# Side-chain replacements in a minibinder against a Flavobacteriaceae histidine phosphatase family protein

The target was a histidine phosphatase family protein from Flavobacteriaceae.

Target sequence: MKKIVFIRHGKSSWTHSLPDIQRPLKKRAYHDATLVSQRFEKENFIPDIVYSSPAIRAFTTCKLITRALDINKSDIEIVDDLYDFAGQDVIKFIQNLNNAINKIMLFGHNYAFTSLVNSLGNRYIDNLPTTGLVLIEFNSESWKNLSDGVTKLILFPKDLR

Starting binder sequence: MEELKKVLRIMKKIYKVLSIKLMPRIKKEKKIGNLKLANQLINIVHRSDDAIDDLTDIIHENE

Predicted starting complex, target first:
């Protein structure tokens, strides 16, 4: 059985002349990460590995949530393919994962994550908000043959505030 | 508030098109070393995403 947790990065700052990849989180993102972490902790989800986009906003969200969940730093990898707004690099990355890996967390971006949640799972969302979390489970032994995923959890920060 | 929700729906559709159309061009420009244009296009995609988030917040704060 394969399991994917999709987490969109927290709300980021527009200000400054920083390149997009270096844009930092706003204060709200820290609060939202706490709320989402506290609720997700109840699921007792222990990932085999955590993957994050290299964008500062995604990796900072990743550090906040994994720290709150007591996930070991050595299980976190930065993956360039997750710096993807369309979703094609993300799905290719998933499909090429070693089949010994069964439970992953992905920290990344829209529109990619909204698109993948809707195409892989069985519950439609209009939009994955910042710091939104979706857990999808697949009755599959292979990452290449993912189909008919069951959406087990949807956490939107606004519903937790 | 219905007009703002309608605008938001249109912005999300446009953002989907931007993401799909610009990502191949961004990859091409990075591959040939034209990092300035690649970053300019990335900024367009990201600023559009942020505008959607901001309008979403405005609607929620005033409902």
């Amino acid at each position: 059985m394969k399991k994917i947790v999709f987490i969109r990065h927290g709300k980021s700052s527009w200000t400054h002349s920083l390149p997009d990849i270096q844009r930092p989180l706003k204060k709200r993102a820290y609060h939202d990460a706490t709320l989402v972490s506290q609720r997700f902790e109840k699921e007792n989800f222990i990932p085999d590995i955590v993957y994050s986009s290299p964008a500062i906003r995604a990796f900072t969200t990743c550090k906040l949530i994994t720290r709150a969940l007591d996930i070991n730093k050595s299980d976190i990898e930065i993956v360039d393919d997750l710096y993807d707004f369309a979703g094609q690099d993300v799905i290719k990355f998933i499909q090429n994962l070693n089949n010994a890996i069964n439970k992953i967390m992905l920290f990344g971006h829209n529109y990619a994550f909204t698109s993948l949640v809707n195409s892989l799972g069985n519950r439609y969302i209009d939009n994955l908000p910042t710091t939104g979390l979706v857990l999808i489970e697949f009755n599959s032994e292979s990452w290449k043959n993912l189909s008919d995923g069951v959406t087990k959890l949807i956490l939107f920060p606004k519903d937790l505030r | 508030m219905e007009e703002l929700k309608k605008v938001l729906r249109i912005m999300k559709k446009i953002y989907k098109v931007l993401s799909i159309k610009l990502m191949p061009r961004i990859k091409k420009e990075k591959k040939i070393g034209n990092l300035k244009l690649a970053n300019q296009l990335i900024n367009i995609v990201h600023r559009s995403d942020d505008a959607i988030d901001d309008l979403t917040d405005i609607i929620h704060e005033n409902e």

All structures and binding outcomes described here were computed, and none was measured.

## Trial 1. Y15R

Y15R greatly improved predicted target engagement relative to the starting design. On the binder's first helix, Tyr15 had rested against target Asn110 and Tyr111, hydrogen-bonding to their backbone. Arg15 kept the Tyr111 contact and hydrogen-bonded to target Asn127, suggesting that a long, flexible donor suited this site better than a rigid ring. This design became the baseline.

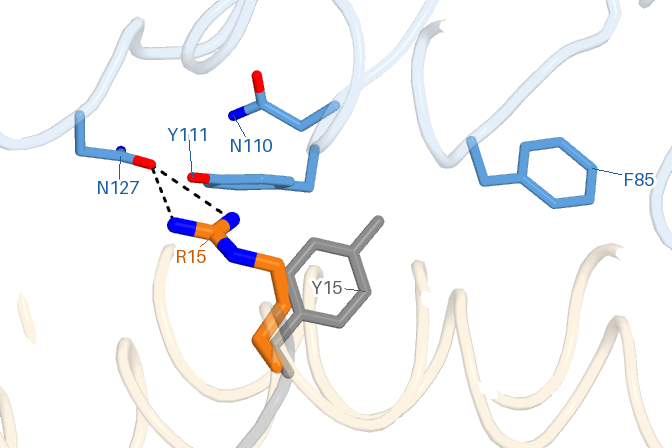
Y15R with target Phe85, Asn110, Tyr111 and Asn127; close-ups show the old side chain in gray, the new in orange and target residues in blue. These views use one predicted model apiece and draw its polar contacts as dashes; the text follows the consensus of the predictions, so the two can differ.

## Trial 2. R47L

R47L made essentially no difference to predicted binding. On the binder's second helix, arginine and leucine both lay against target Trp14, so the positive charge appeared dispensable. The baseline kept Arg47.

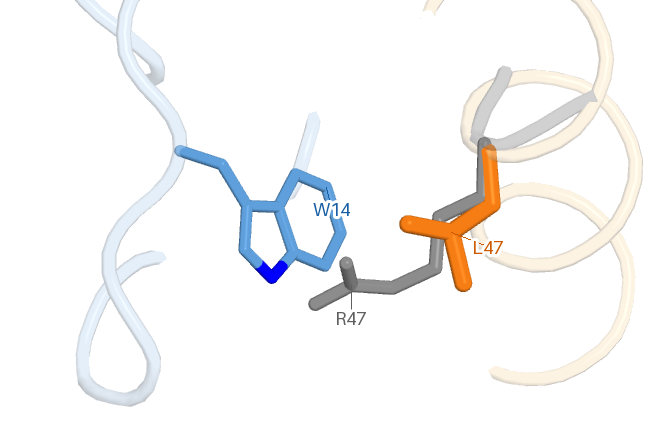
R47L beside target Trp14.

## Trial 3. K16Y

With K16Y, the binder was predicted to bind far worse, and the replacement was discarded. Both side chains touched target Tyr111 from the first helix, while binder Ile26 lost contact with target Phe85. A second ring may have fitted poorly beside Tyr111, but the contacts did not explain so large a loss.

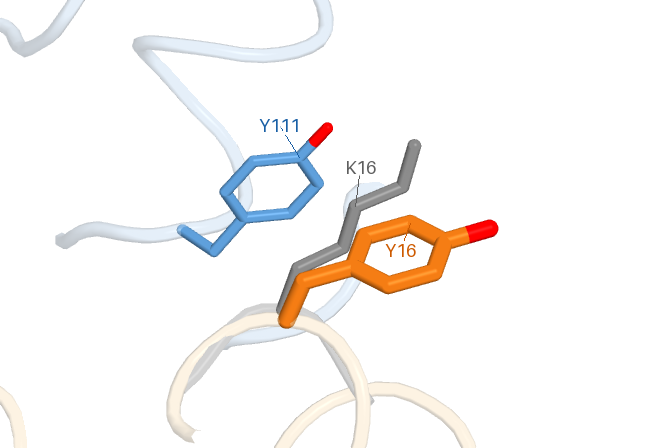
K16Y beside target Tyr111.

## Trial 4. N43D

As a result of N43D, predicted affinity rose. Asn43, on the binder's second helix, had touched target Trp14, whereas Asp43 sat near target Asp20, a normally repulsive pairing. Binder His46 exchanged contacts with target Asp20 and Phe85 for a hydrogen bond to Ser12 and contact with Arg57. This rearrangement may have helped, since the aspartate's own contacts did not account for the gain. N43D joined the baseline.

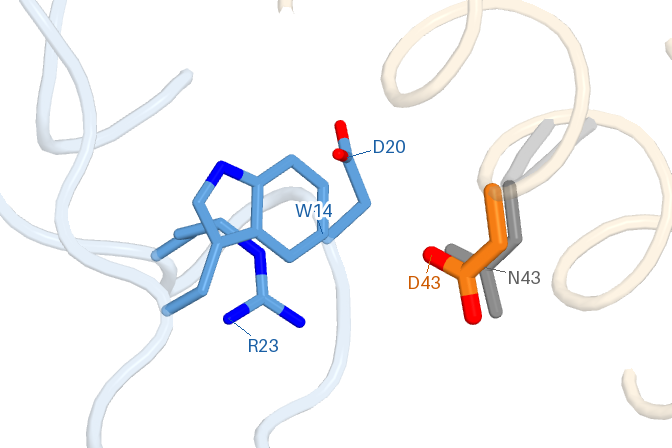
N43D with target Trp14, Asp20 and Arg23.

## Trial 5. D49N

D49N left modelled engagement comparable to the baseline. On the binder's second helix, Asp49 had formed a salt bridge with target Arg8; the neutral amide instead hydrogen-bonded to the backbone of target Asn110. The two interactions seemed interchangeable, and Asp49 stayed.

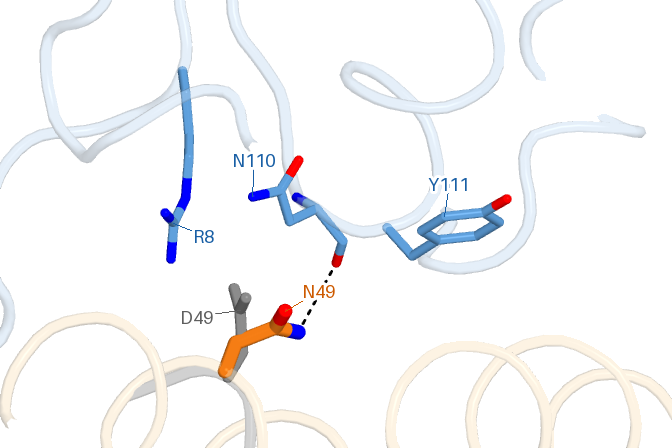
D49N with target Arg8, Asn110 and Tyr111.

## Trial 6. K6E+K12Y+R15Y+H46S

K6E+K12Y+R15Y+H46S gave a worse predicted binder and was not kept. Binder position 6 made no stable target contact either way. Tyr12 lost lysine's salt bridge to target Asp126, and Tyr15 gave up the hydrogen bond to target Asn127 for its earlier backbone contacts. Ser46 still engaged target Asp20 and Trp14, but not Ser12 or Arg57. Reversing the first trial's replacement was a plausible cause, although it was not isolated here.

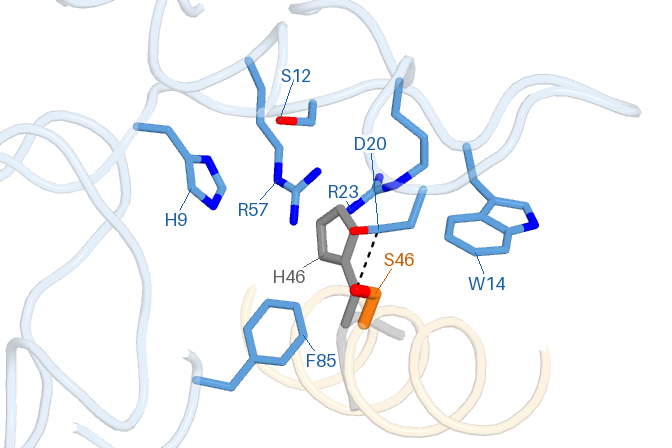
H46S with target His9, Ser12, Trp14, Asp20, Arg23, Arg57 and Phe85.

## Trial 7. M23Q+H46S+D49N+D50T

As for M23Q+H46S+D49N+D50T, the binder was predicted to bind better, and all four replacements entered the baseline. On the first helix, Gln23 traded methionine's broader contact with the target's Asp84–Ala86 loop for a hydrogen bond to the Phe85 backbone, still touching Ala86. On the second, Ser46 retained histidine's hydrogen bond to target Asp20, and Asn49 switched from target Arg8 to Asn110. Thr50 kept the hydrogen bond to target Trp14 but released Lys11, which paired with binder Asp57. Small polar residues may have fitted well around Trp14, though no single replacement could be credited.

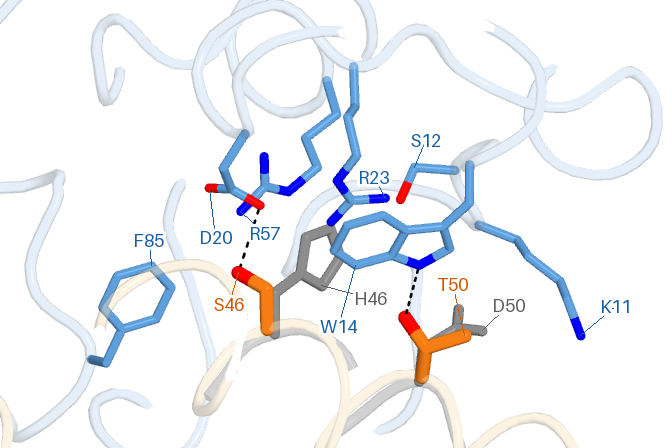
H46S+D50T with target Lys11, Ser12, Trp14, Asp20, Arg23, Arg57 and Phe85.

## Trial 8. K16L

K16L brought no appreciable gain or loss in predicted affinity, and Lys16 remained. Leucine met target Tyr111 as lysine had. Since tyrosine had fared badly here, an aliphatic side chain seemed to matter more than charge.

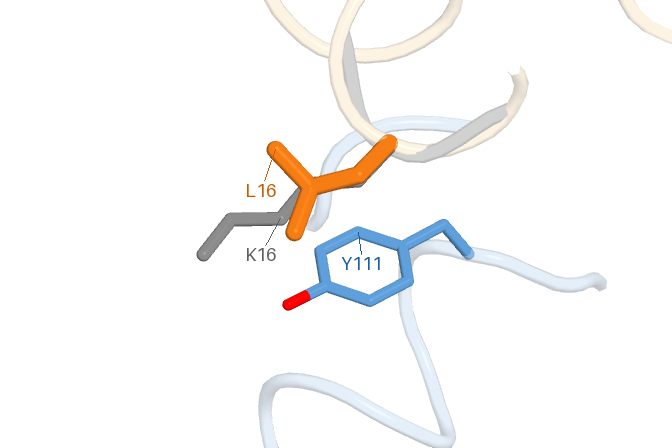
K16L beside target Tyr111.

## Trial 9. Q23M

Under Q23M, predicted engagement stayed close to the baseline, which kept Gln23. Methionine lost the backbone hydrogen bond but again spread across target Asp84, Phe85 and Ala86. The loop apparently accepted either mode of contact, making position 23 an unlikely sole source of the gain in trial 7.

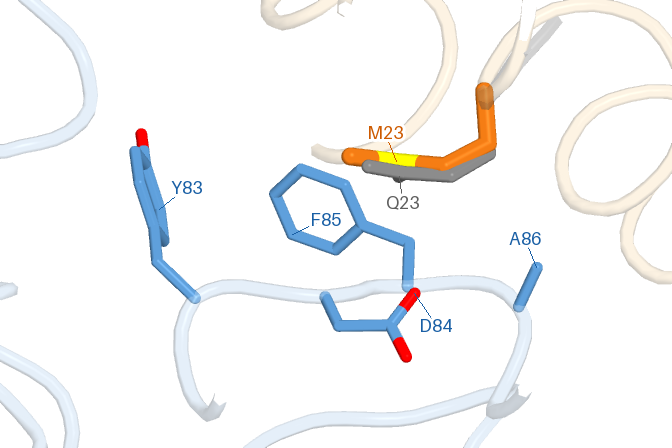
Q23M with target Tyr83, Asp84, Phe85 and Ala86.

## Trial 10. D57E

D57E produced no real change in predicted binding and was not adopted. Late in the binder's second helix, both acids formed salt bridges with target Lys11 and Arg28, whose flexible side chains probably accommodated the extra methylene.

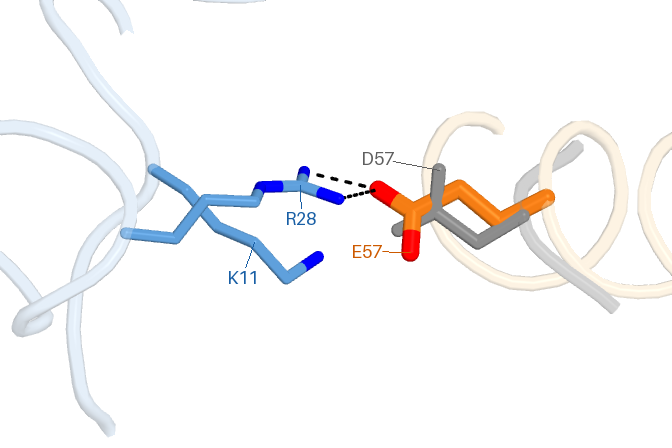
D57E with target Lys11 and Arg28.

## Trial 11. R15Y

With R15Y, the binder ended up far weaker by prediction, so Arg15 stayed. Tyrosine regained its hydrogen bonding to the backbone of target Asn110 and Tyr111 but lost Asn127. Binder Asn49 also lost target Asn110, and binder Ser19 lost Tyr111, perhaps displaced by the ring. The result reinforced the first trial and supported the suspected cause in trial 6.

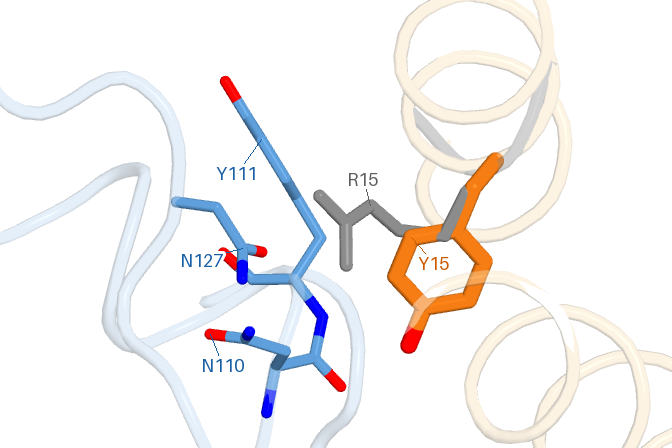
R15Y with target Asn110, Tyr111 and Asn127.

## Trial 12. I20L

Following I20L, computed affinity was about the same, and Ile20 was retained. On the binder's first helix, leucine preserved isoleucine's contact with target Tyr111 and also reached Ala86. Either hydrophobic shape appeared adequate.

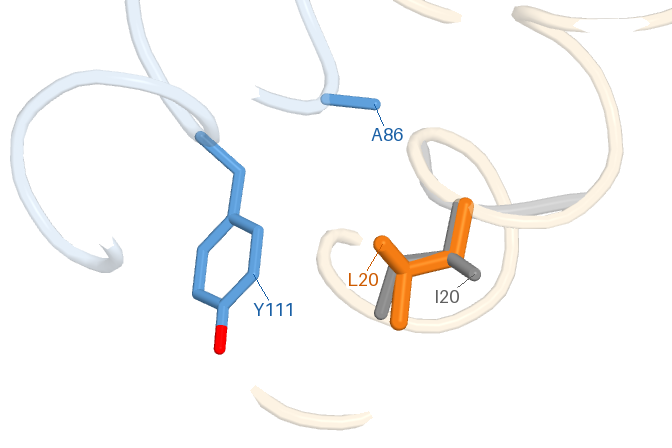
I20L with target Ala86 and Tyr111.

## Trial 13. K27Y+S46W+T50F+H60E

K27Y+S46W+T50F+H60E sharply reduced predicted engagement and was discarded. Tyr27 replaced lysine's salt bridge to target Asp89 with a hydrogen bond, while Glu60 gained a salt bridge to target Lys158. Trp46 touched more of the target but lost serine's hydrogen bond to Asp20. Phe50 lost threonine's hold on target Trp14 and only grazed Lys11 and Ser12. Large rings one helical turn apart may have crowded this polar site, although their effects were not separated from the others.

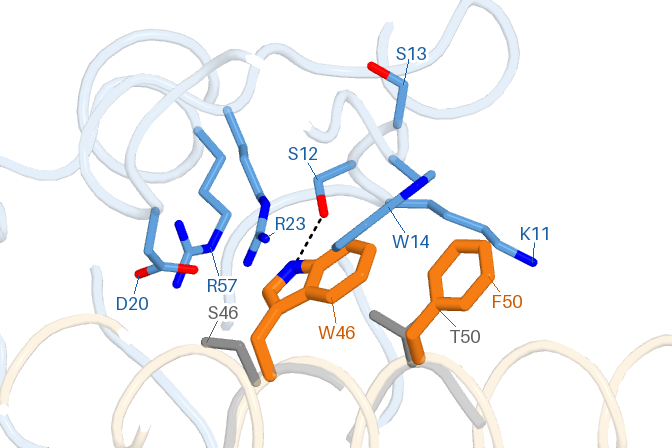
S46W+T50F with target Lys11, Ser12, Ser13, Trp14, Asp20, Arg23 and Arg57.

## Trial 14. H60Y

H60Y yielded a binder predicted to match the baseline, which kept His60. Near the end of the second helix, either ring leaned against target Lys158, suggesting a permissive contact.

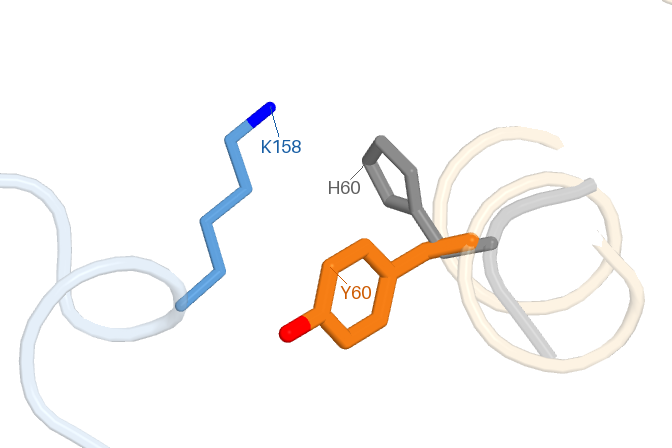
H60Y beside target Lys158.

## Trial 15. K12L

As for K12L, the binder was expected to bind about as well as before. On the first helix, leucine kept the contact with target Asn127 but lost the salt bridge to Asp126, which therefore seemed to contribute little. Lys12 stayed.

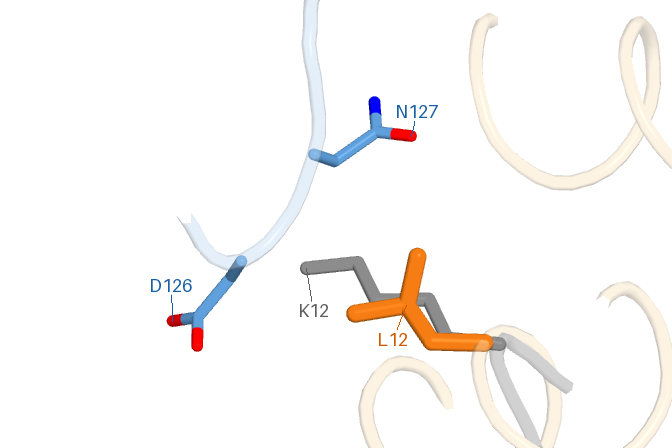
K12L with target Asp126 and Asn127.

## Trial 16. R15K+K16R+S46K+T50F

As a result of R15K+K16R+S46K+T50F, predicted affinity fell steeply, and the baseline stood. The variant could not be placed reliably on the target, so its contacts were unknown. The replacements altered both the binder residues at positions 15 and 16, beside target Tyr111, and the small hydroxyl residues beside target Trp14. T50F had also featured in trial 13, but was never tested alone.

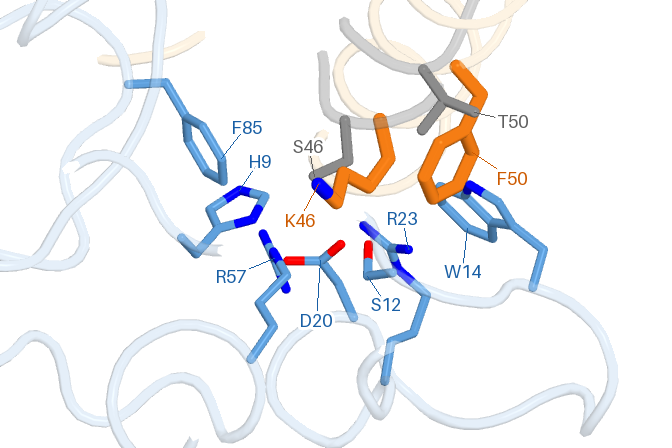
S46K+T50F, laid onto the baseline's pose, with target His9, Ser12, Trp14, Asp20, Arg23, Arg57 and Phe85.

## The resulting design and the target's preferences

The best design was that of trial 7, carrying Y15R+M23Q+N43D+H46S+D49N+D50T. It was predicted to bind far better than the starting design, with a confidently modelled interface.

Final binder sequence: MEELKKVLRIMKKIRKVLSIKLQPRIKKEKKIGNLKLANQLIDIVSRSNTAIDDLTDIIHENE

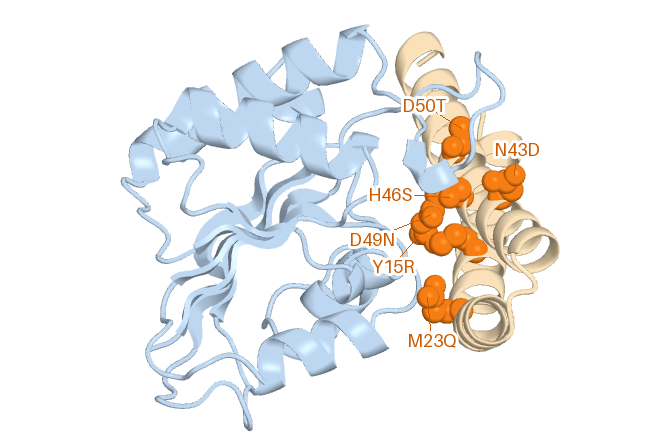
The final complex, with the target in pale blue, the binder in pale orange and side chains differing from the start as orange spheres.

On the binder's first helix, the predictions most clearly favored Arg15, touching target Tyr111 and hydrogen-bonding to Asn127. Positions 16 and 20 accepted side chains with aliphatic surfaces against Tyr111, and position 23 took glutamine or methionine beside target Phe85. Binder Ile42 and Val45 also covered Phe85, but were never varied.

On the second helix, the predictions favored Asp43 and, as part of a combined change, small hydroxyl residues at 46 and 50, facing target Asp20 and Trp14. Binder acids at 53, 54 and 57 complemented target Arg8, Lys11 and Arg28, though their necessity was untested. Binder positions 12, 47, 49 and 60 each tolerated an alternative. The predictions argued against tyrosine at binder position 15 or 16 and, less certainly, against bulky replacements at 46 and 50.